# A nanobody against a MerR family transcriptional regulator

The target was a MerR family transcriptional regulator from Actinomycetota, possibly a single domain of it.

Target sequence: MNADRHTGPAGRDLAAEQAVELTVVARQAGVKIVHVRRYLEFGLFEPHPAAVAETPRFDPSSAARVARAERLRRDLGLNYAGAVLACELLDRISELKARL

Starting nanobody, numbered sequentially along the chain: QVQLQESGGGLVQAGESLRLSCAASGGTSSILVMGWFRQAPGKEREFVASIKLITGRTYAMDFVKGRFTISRDNSKNTLYLQMNSLKPEDTAVYYCAASRRFFRSTNPSDYDYWGQGTQVTVSS

Backbone model:
């Protein structure tokens, strides 16, 4: 479900309402929370800015990013910084290909 | 030894724009992150924005999103902060900072190198 692609001014509130706790990101990614916290530390994903609550909340799409980083770390033997770097470079490659 | 030098500060009216520059020199090949902090009188140094140099990924605090843009030129040794729609609350000394670590951090203690700062004053 790609609900985020059609957010307008009203969708800003919708995106904040859909923001989830870190434990939900971990569950949805299938990744132990200890690894998810490391990915957050390296900036793989960030707290949702409009979801100001007692605990940080995150866009649900973060789970896919976490899952990808963990596959790269595990399958290529990368450390956390390397896995995050790889994800960010792959994002850049996808952006450039979309412009061709 | 890495050296950072800010410029472009000054006195402006609310609603105006300024562009800060930070020139980096000396052993800069080891720098992975650069960023901007600010410090208003009597307050702690506050994270504004950062950029990961290899990937170009940027981060900014909510209080400046949409108004401030961090960037670097392709010659690679100059960091910019474009500040639009300035408010009196933005009055502070702005510091350029750099880190050898690939962290996303808003904590000043995670940054290894600092400029001397440039004053930005926004009047009503």
């Amino acid at each position: 479900m790609n609900a985020d692609r059609h957010t307008g001014p009203a969708g800003r509130d919708l995106a904040a309402e859909q923001a989830v706790e870190l434990t939900v990101v971990a569950r949805q990614a299938g990744v132990k929370i200890v690894h998810v916290r490391r990915y957050l530390e390296f900036g793989l994903f960030e707290p949702h800015p409009a979801a100001v609550a007692e605990t940080p909340r995150f866009d649900p799409s973060s789970a896919a990013r976490v899952a990808r980083a963990e596959r790269l770390r595990r399958d290529l033997g990368l450390n956390y910084a390397g896995a995050v770097l790889a994800c960010e470079l792959l994002d850049r490659i996808s952006e450039l290909k979309a412009r061709l | 030894q890495v050296q950072l030098q800010e410029s472009g500060g000054g006195l402006v009216q609310a609603g105006e724009s300024l562009r800060l520059s930070c020139a980096a020199s000396g052993g800069t090949s080891s720098i992975l992150v650069m960023g901007w902090f600010r410090q208003a009188p009597g307050k702690e140094r506050e994270f504004v924005a950062s950029i990961k140099l290899i990937t170009g990924r940027t981060y900014a605090m909510d209080f400046v999103k949409g108004r401030f843009t961090i960037s670097r030129d392709n010659s690679k040794n100059t960091l910019y902060l474009q500040m639009n729609s300035l408010k009196p609350e933005d009055t502070a000394v702005y510091y350029c900072a750099a880190s050898r670590r690939f962290f996303r951090s808003t904590n000043p203690s995670d940054y290894d190198y600092w400029g001397q700062g440039t004053q930005v004053t926004v009047s009503s």

None of these nanobodies was made or assayed, so every structure and every effect on binding described here is a computed prediction.

## The CDR2 and CDR3 loops

The first mutant combined Y to K at position 59 with F to S at position 103, and it was predicted to diminish binding relative to the starting nanobody. In CDR2, Y59 had hydrogen-bonded to the backbone of the target's G43 and rested against its E46, while F103 in CDR3 lay on the target's F42. The mutant could not be placed reliably on the target. Losing both aromatic rings may have removed too much packing surface, but neither change could be blamed individually. The starting design remained the baseline.

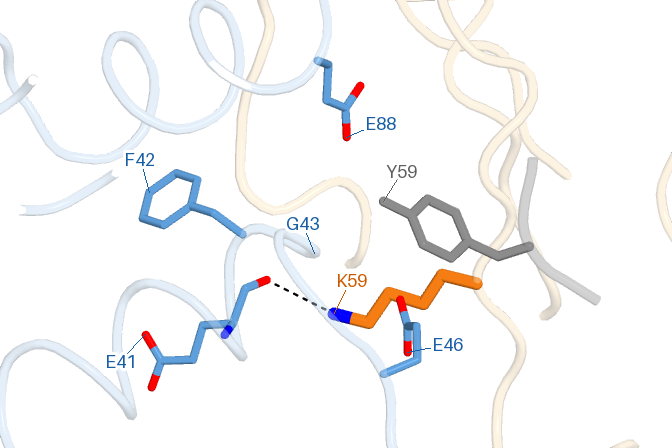
Y to K at position 59 near the target's F42, G43, E46 and E88, with the old side chain in gray, the new one in orange and target residues in blue. In every panel, a dashed line is a polar contact in that particular model; the text goes by what most predictions agree on, which may be fewer bonds.

Pairing T to H at position 55 with F to I at position 102 was also predicted to diminish binding. T55 had hydrogen-bonded to the target's E88 and packed against both E88 and L89. F102 had covered A81, V84 and L85, a hydrophobic patch on the same target helix. No dependable model of the complex emerged, perhaps because both of these holds on the helix were disturbed at once, and the pair was dropped.

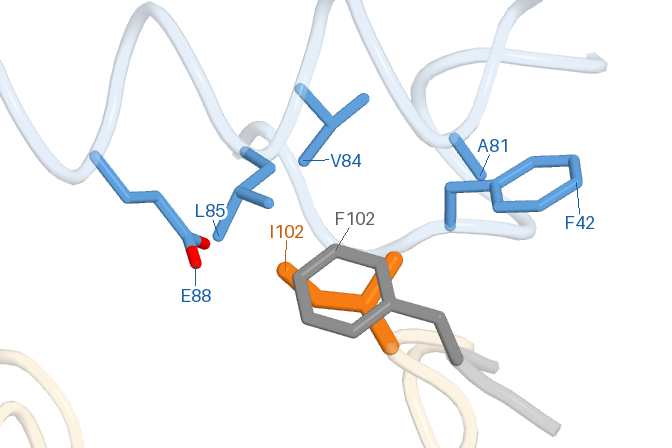
F to I at position 102, with the target's A81, V84, L85 and E88.

On its own, T to S at position 55 was predicted to boost binding. Serine kept the hydrogen bond and the packing with the target's E88, and gave up the contact with L89. The two side chains differ only by a methyl group, so the hydroxyl was probably the useful part, and the smaller residue may have let the loop settle more comfortably. This mutant became the baseline.

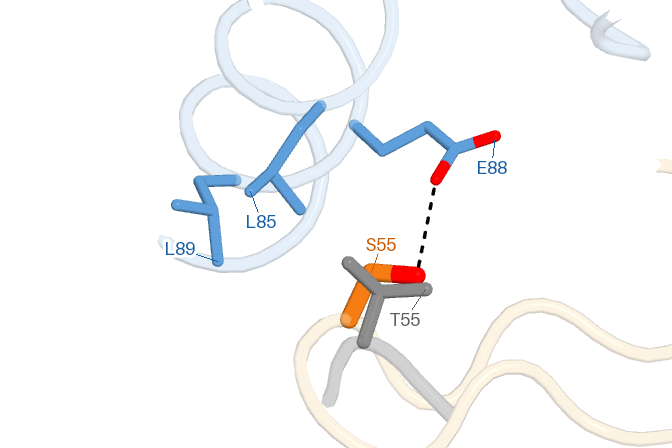
T to S at position 55 beside the target's L85, E88 and L89.

## Around the target's E46 and E88

Next came S to V at position 55 together with R to S at position 57, and predicted binding was sharply diminished. In the new baseline, the binder's R57 formed salt bridges with the target's E46 and E88, although it also lay near the like charge of the target's R65. Valine has no hydroxyl to offer E88, and serine has neither the reach nor the charge of arginine. The mutant had no convincing docked position, plausibly because it lost both kinds of polar contact, and it was set aside.

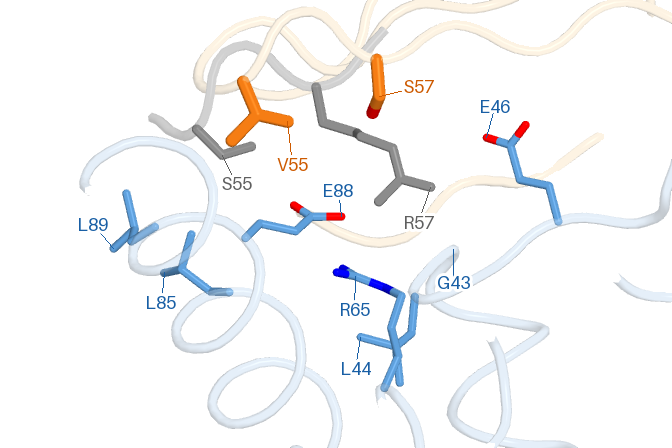
S to V at position 55 and R to S at position 57, with the target's E46, R65, E88 and L89.

A mutant carrying R to T at position 57 and Y to W at position 59 was predicted to diminish binding greatly. Besides the salt bridges of R57, it put at risk the hydrogen bonds that the baseline's Y59 made to the target's G43 backbone and E88. Tryptophan preserves an aromatic face, but it is bulkier and lacks the tyrosine hydroxyl. Its placement on the target was too uncertain to separate the two effects, and the baseline stood.

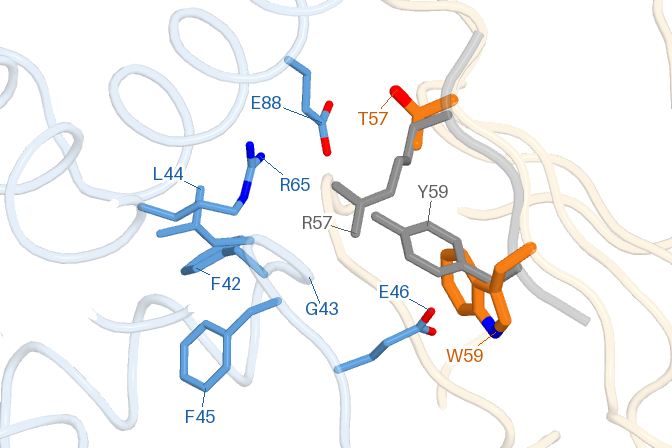
R to T at position 57 and Y to W at position 59, near the target's G43, E46, R65 and E88.

## CDR1 and the tip of CDR2

The change of V to T at position 33, in CDR1, was predicted to diminish binding. Neither residue made a lasting contact with the target, yet the salt bridge between the binder's R57 and the target's E88 disappeared. The effect therefore seemed indirect. A polar group here may have disturbed the support for the neighbouring CDR2, though the contacts did not show how. Valine stayed.

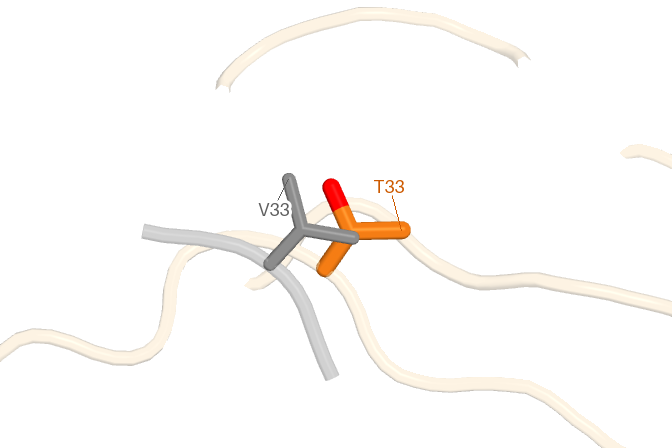
V to T at position 33, with no target residue near enough to be drawn.

When V to T at position 33 was combined with S to T at position 55, the prediction was again for diminished binding. The restored threonine at 55 hydrogen-bonded to the target's E88 and regained its contact with L89, but the salt bridge from R57 to E88 was once more missing. That loss had already appeared with T33 alone, and the extra packing did not make up for it. Neither change was kept.

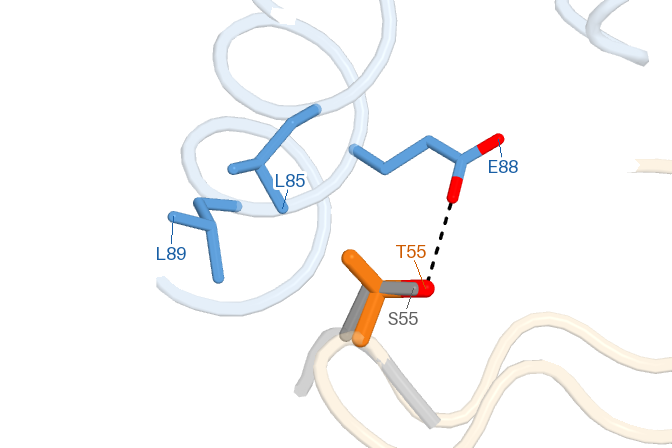
S to T at position 55 next to the target's L85, E88 and L89.

With I to Y at position 54, the model predicted diminished binding. Isoleucine had packed against the target's L85, whereas tyrosine only grazed L85 and L89. A compact aliphatic side chain apparently suited this leucine surface better than a long ring with a polar tip, and I54 was retained.

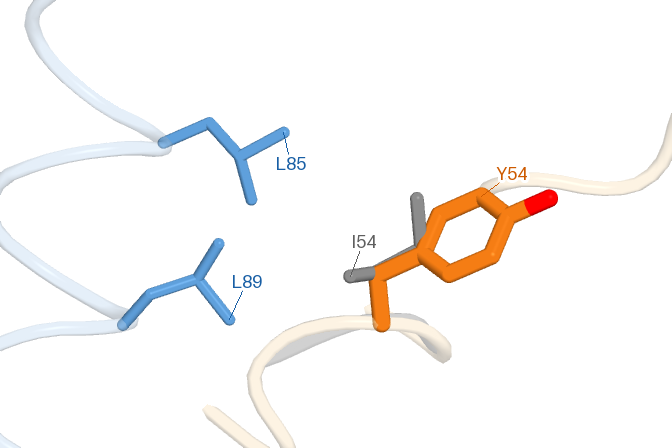
I to Y at position 54, alongside the target's L85 and L89.

Changing S to H at position 55 was predicted to diminish binding severely. Serine had sat directly against the target's E88 and hydrogen-bonded to it, while the histidine mutant found no well-defined way to dock. Histidine can donate a hydrogen bond too, so its size and shape were the likelier problem. That reading agreed with serine outperforming threonine, and S55 stayed in the baseline.

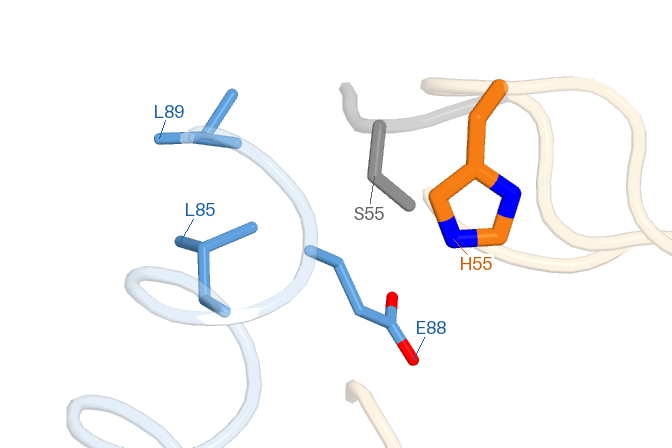
S to H at position 55, with the target's L85, E88 and L89.

## The target loop around G43

The combination of R to Y at position 57 and R to A at position 104 was predicted to diminish binding by a wide margin. R57 had paired with the target's E46 and E88, and R104 in CDR3 had leaned on its G43. The mutant yielded no trustworthy complex. Removing the salt bridges was a reasonable suspect, but the contribution of the alanine could not be separated, and both changes were discarded.

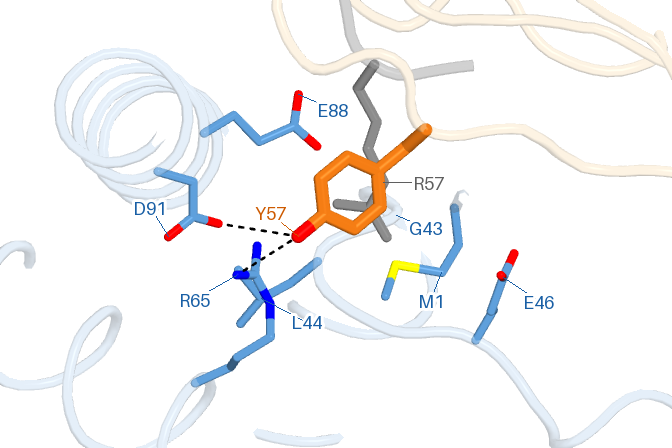
R to Y at position 57 among the target's G43, E46, R65 and E88.

The next mutant carried F to L at position 103 and R to M at position 104, and it was predicted to boost binding greatly. In the baseline, F103 had only brushed the target's F42, and the leucine was similarly light in its contact with L40 through G43. Methionine packed against the target's E46, where arginine had lain on G43.

The whole nanobody also shifted. Its K52 moved its backbone hydrogen bond from the target's F42 to G43 and gained a salt bridge with E46 while keeping the one with E88, at the cost of approaching the target's R65. The binder's I54 left L85 for E88 and L89, and its R57 came off E88 but stayed paired with E46. The benefit probably arose from this reseating, which put the lysine between the two acids, although neither change could be credited alone. Both were carried into the new baseline.

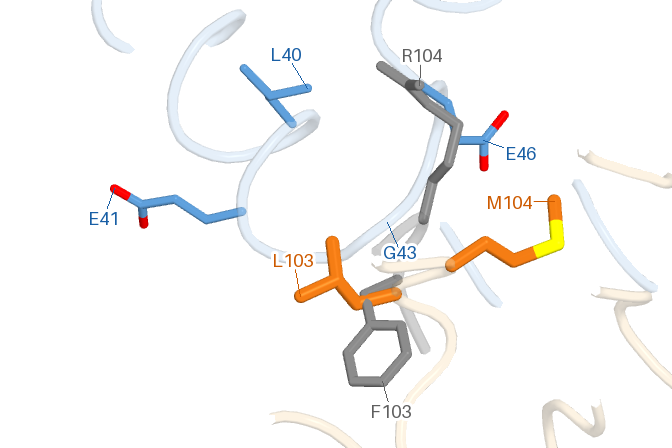
F to L at position 103 and R to M at position 104, with the old binder laid onto the new pose near the target's L40, E41, G43 and E46.

## Beside the target's R65

Introducing K to G at position 52 along with R to Y at position 57 was predicted to diminish binding drastically. These changes stripped CDR2 of the charges that paired with the target's E46 and E88, as well as the hydrogen bond from K52 to the G43 backbone. No credible docking remained. Any relief of repulsion from the target's R65 was apparently too small to compensate, and the baseline was unchanged.

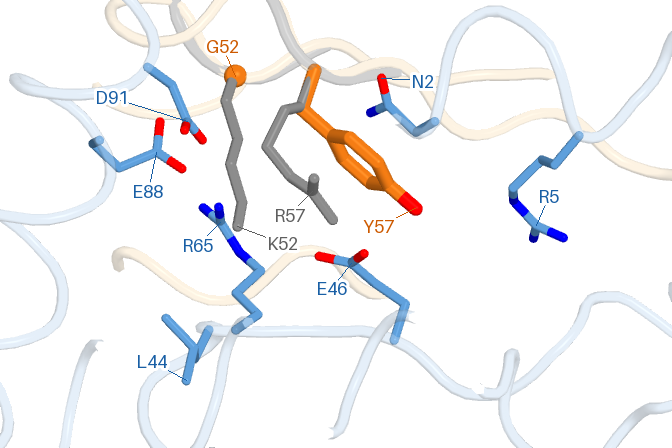
K to G at position 52 and R to Y at position 57, overlaid on the baseline pose with the target's E46, R65 and E88.

By itself, R to G at position 57 was predicted to diminish binding steeply. The arginine had formed a salt bridge with the target's E46 and packed against its R65 despite their shared charge. With glycine, the nanobody's position became uncertain. This single change suggested that the arginine was worth keeping for its charge, its packing or both, though glycine may also have loosened the loop.

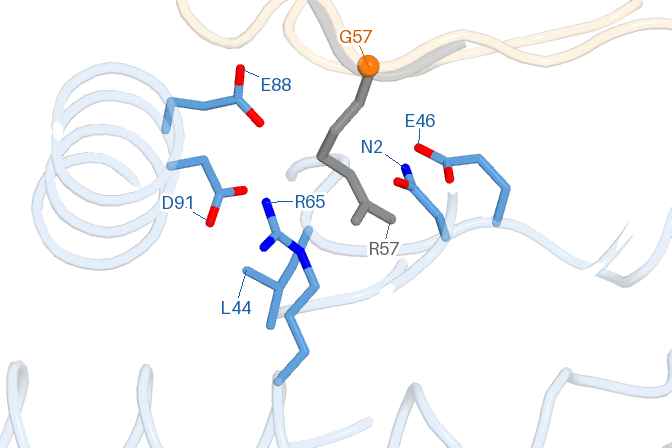
R to G at position 57, overlaid on the baseline pose near the target's E46, R65 and E88.

## Along the helix bearing L85 and E88

Predicted binding was greatly diminished when I to Y at position 54 was joined by S to T at position 55. Isoleucine had packed on the target's E88 and L89, but tyrosine made no consistent contact. Threonine still hydrogen-bonded to E88 and reached L89, without the additional backbone hydrogen bond seen with serine.

The nanobody shifted, and its K52 returned to the backbone of the target's F42, losing G43 and the salt bridge with E46. New hydrogen bonds from the binder's R57 to the backbone of G43 and L44 did not offset this. The extra bulk seemed to have undone the favorable seating, and the mutant was rejected.

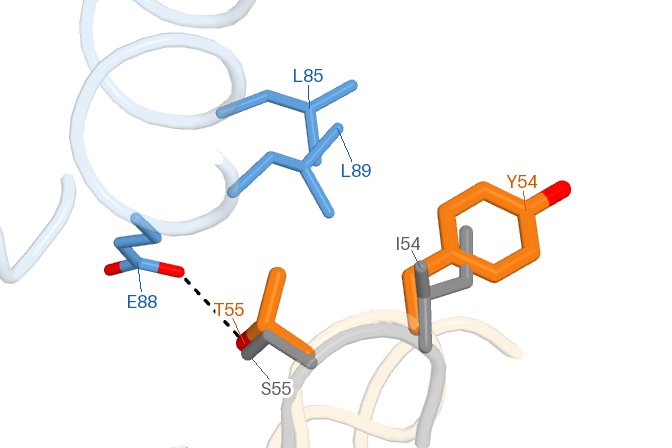
I to Y at position 54 and S to T at position 55, with the old binder laid onto the new pose beside the target's L85, E88 and L89.

For F to S at position 102, the prediction was strongly diminished binding. The phenylalanine ring had spanned the target's G43, V84, L85 and E88, linking its loop and helix. Serine made only glancing contacts there, and the backbone hydrogen bond between the binder's S55 and the target's E88 was lost as well. The ring, which stayed in the baseline, probably both covered hydrophobic surface and steadied CDR2 against the helix.

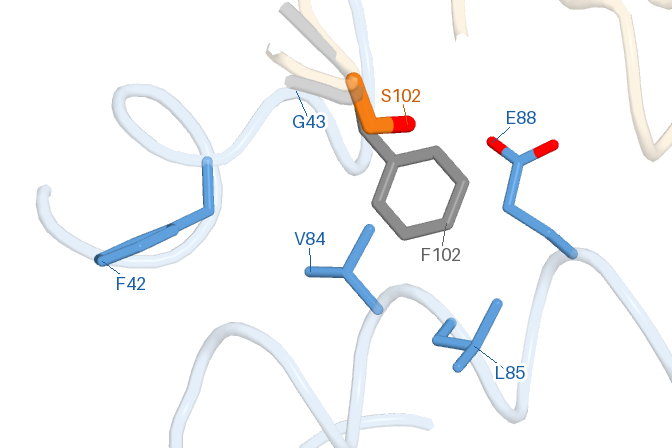
F to S at position 102, with the target's F42, G43, V84, L85 and E88.

The single change of K to L at position 52 was predicted to diminish binding heavily. Lysine had tied together the target's E46, E88 and G43 backbone, and without it the complex could not be modelled with any certainty. Leucine offers hydrocarbon for packing but no charge or side-chain hydrogen bond donor, so the lysine's amino group was very likely what mattered. K52 was kept.

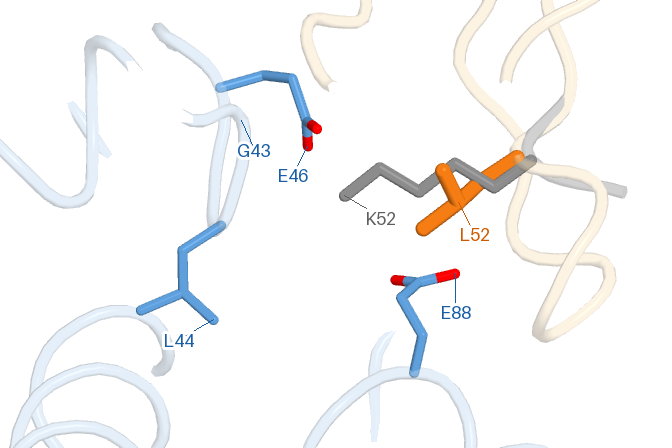
K to L at position 52, overlaid on the baseline pose with the target's G43, L44, E46 and E88.

## What this target asks of a binder

The best design carried T to S at position 55, F to L at position 103 and R to M at position 104. It was predicted to bind far better than the starting nanobody, with a confidently modelled interface.

Final sequence: QVQLQESGGGLVQAGESLRLSCAASGGTSSILVMGWFRQAPGKEREFVASIKLISGRTYAMDFVKGRFTISRDNSKNTLYLQMNSLKPEDTAVYYCAASRRFLMSTNPSDYDYWGQGTQVTVSS

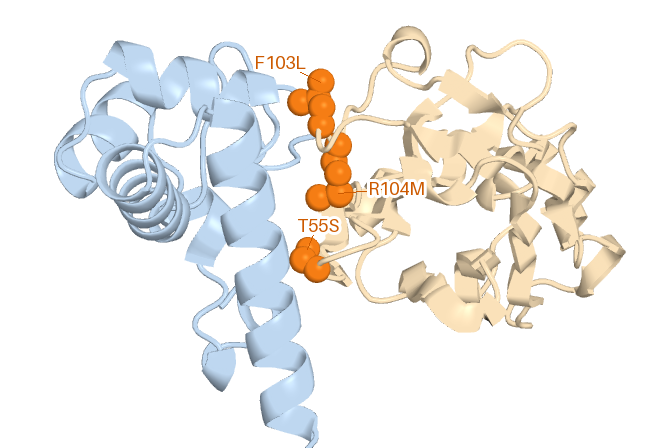
The final complex, with the target in pale blue, the binder in pale orange and the side chains that differ from the start as orange spheres.

The predictions favored positive charge on CDR2 facing the target's E46 and E88. The binder's K52 reached both acids and the G43 backbone, while its R57 reinforced the hold on E46. Position 55 did best with a small hydroxyl against E88, and position 54 with an aliphatic side chain against the helix. Y59 lay on the target's E46 and P49 and hydrogen-bonded to the P47 backbone, though it was never changed alone.

In CDR3, the models favored a large hydrophobic ring at position 102 over the target's V84 and L85. They also favored L103 and M104 as a pair, with methionine making the firmer contact. The binder's framework residues K65 and R72 sat near the like charges of the target's R5 and R92, and those positions went unexplored.

The predictions argued against removing the charge at 52 or 57, even with the target's R65 nearby. They also disfavored added bulk at 54 or 55, a small polar residue at 102, and threonine in place of the binder's V33, which mattered despite having no steady contact with the target.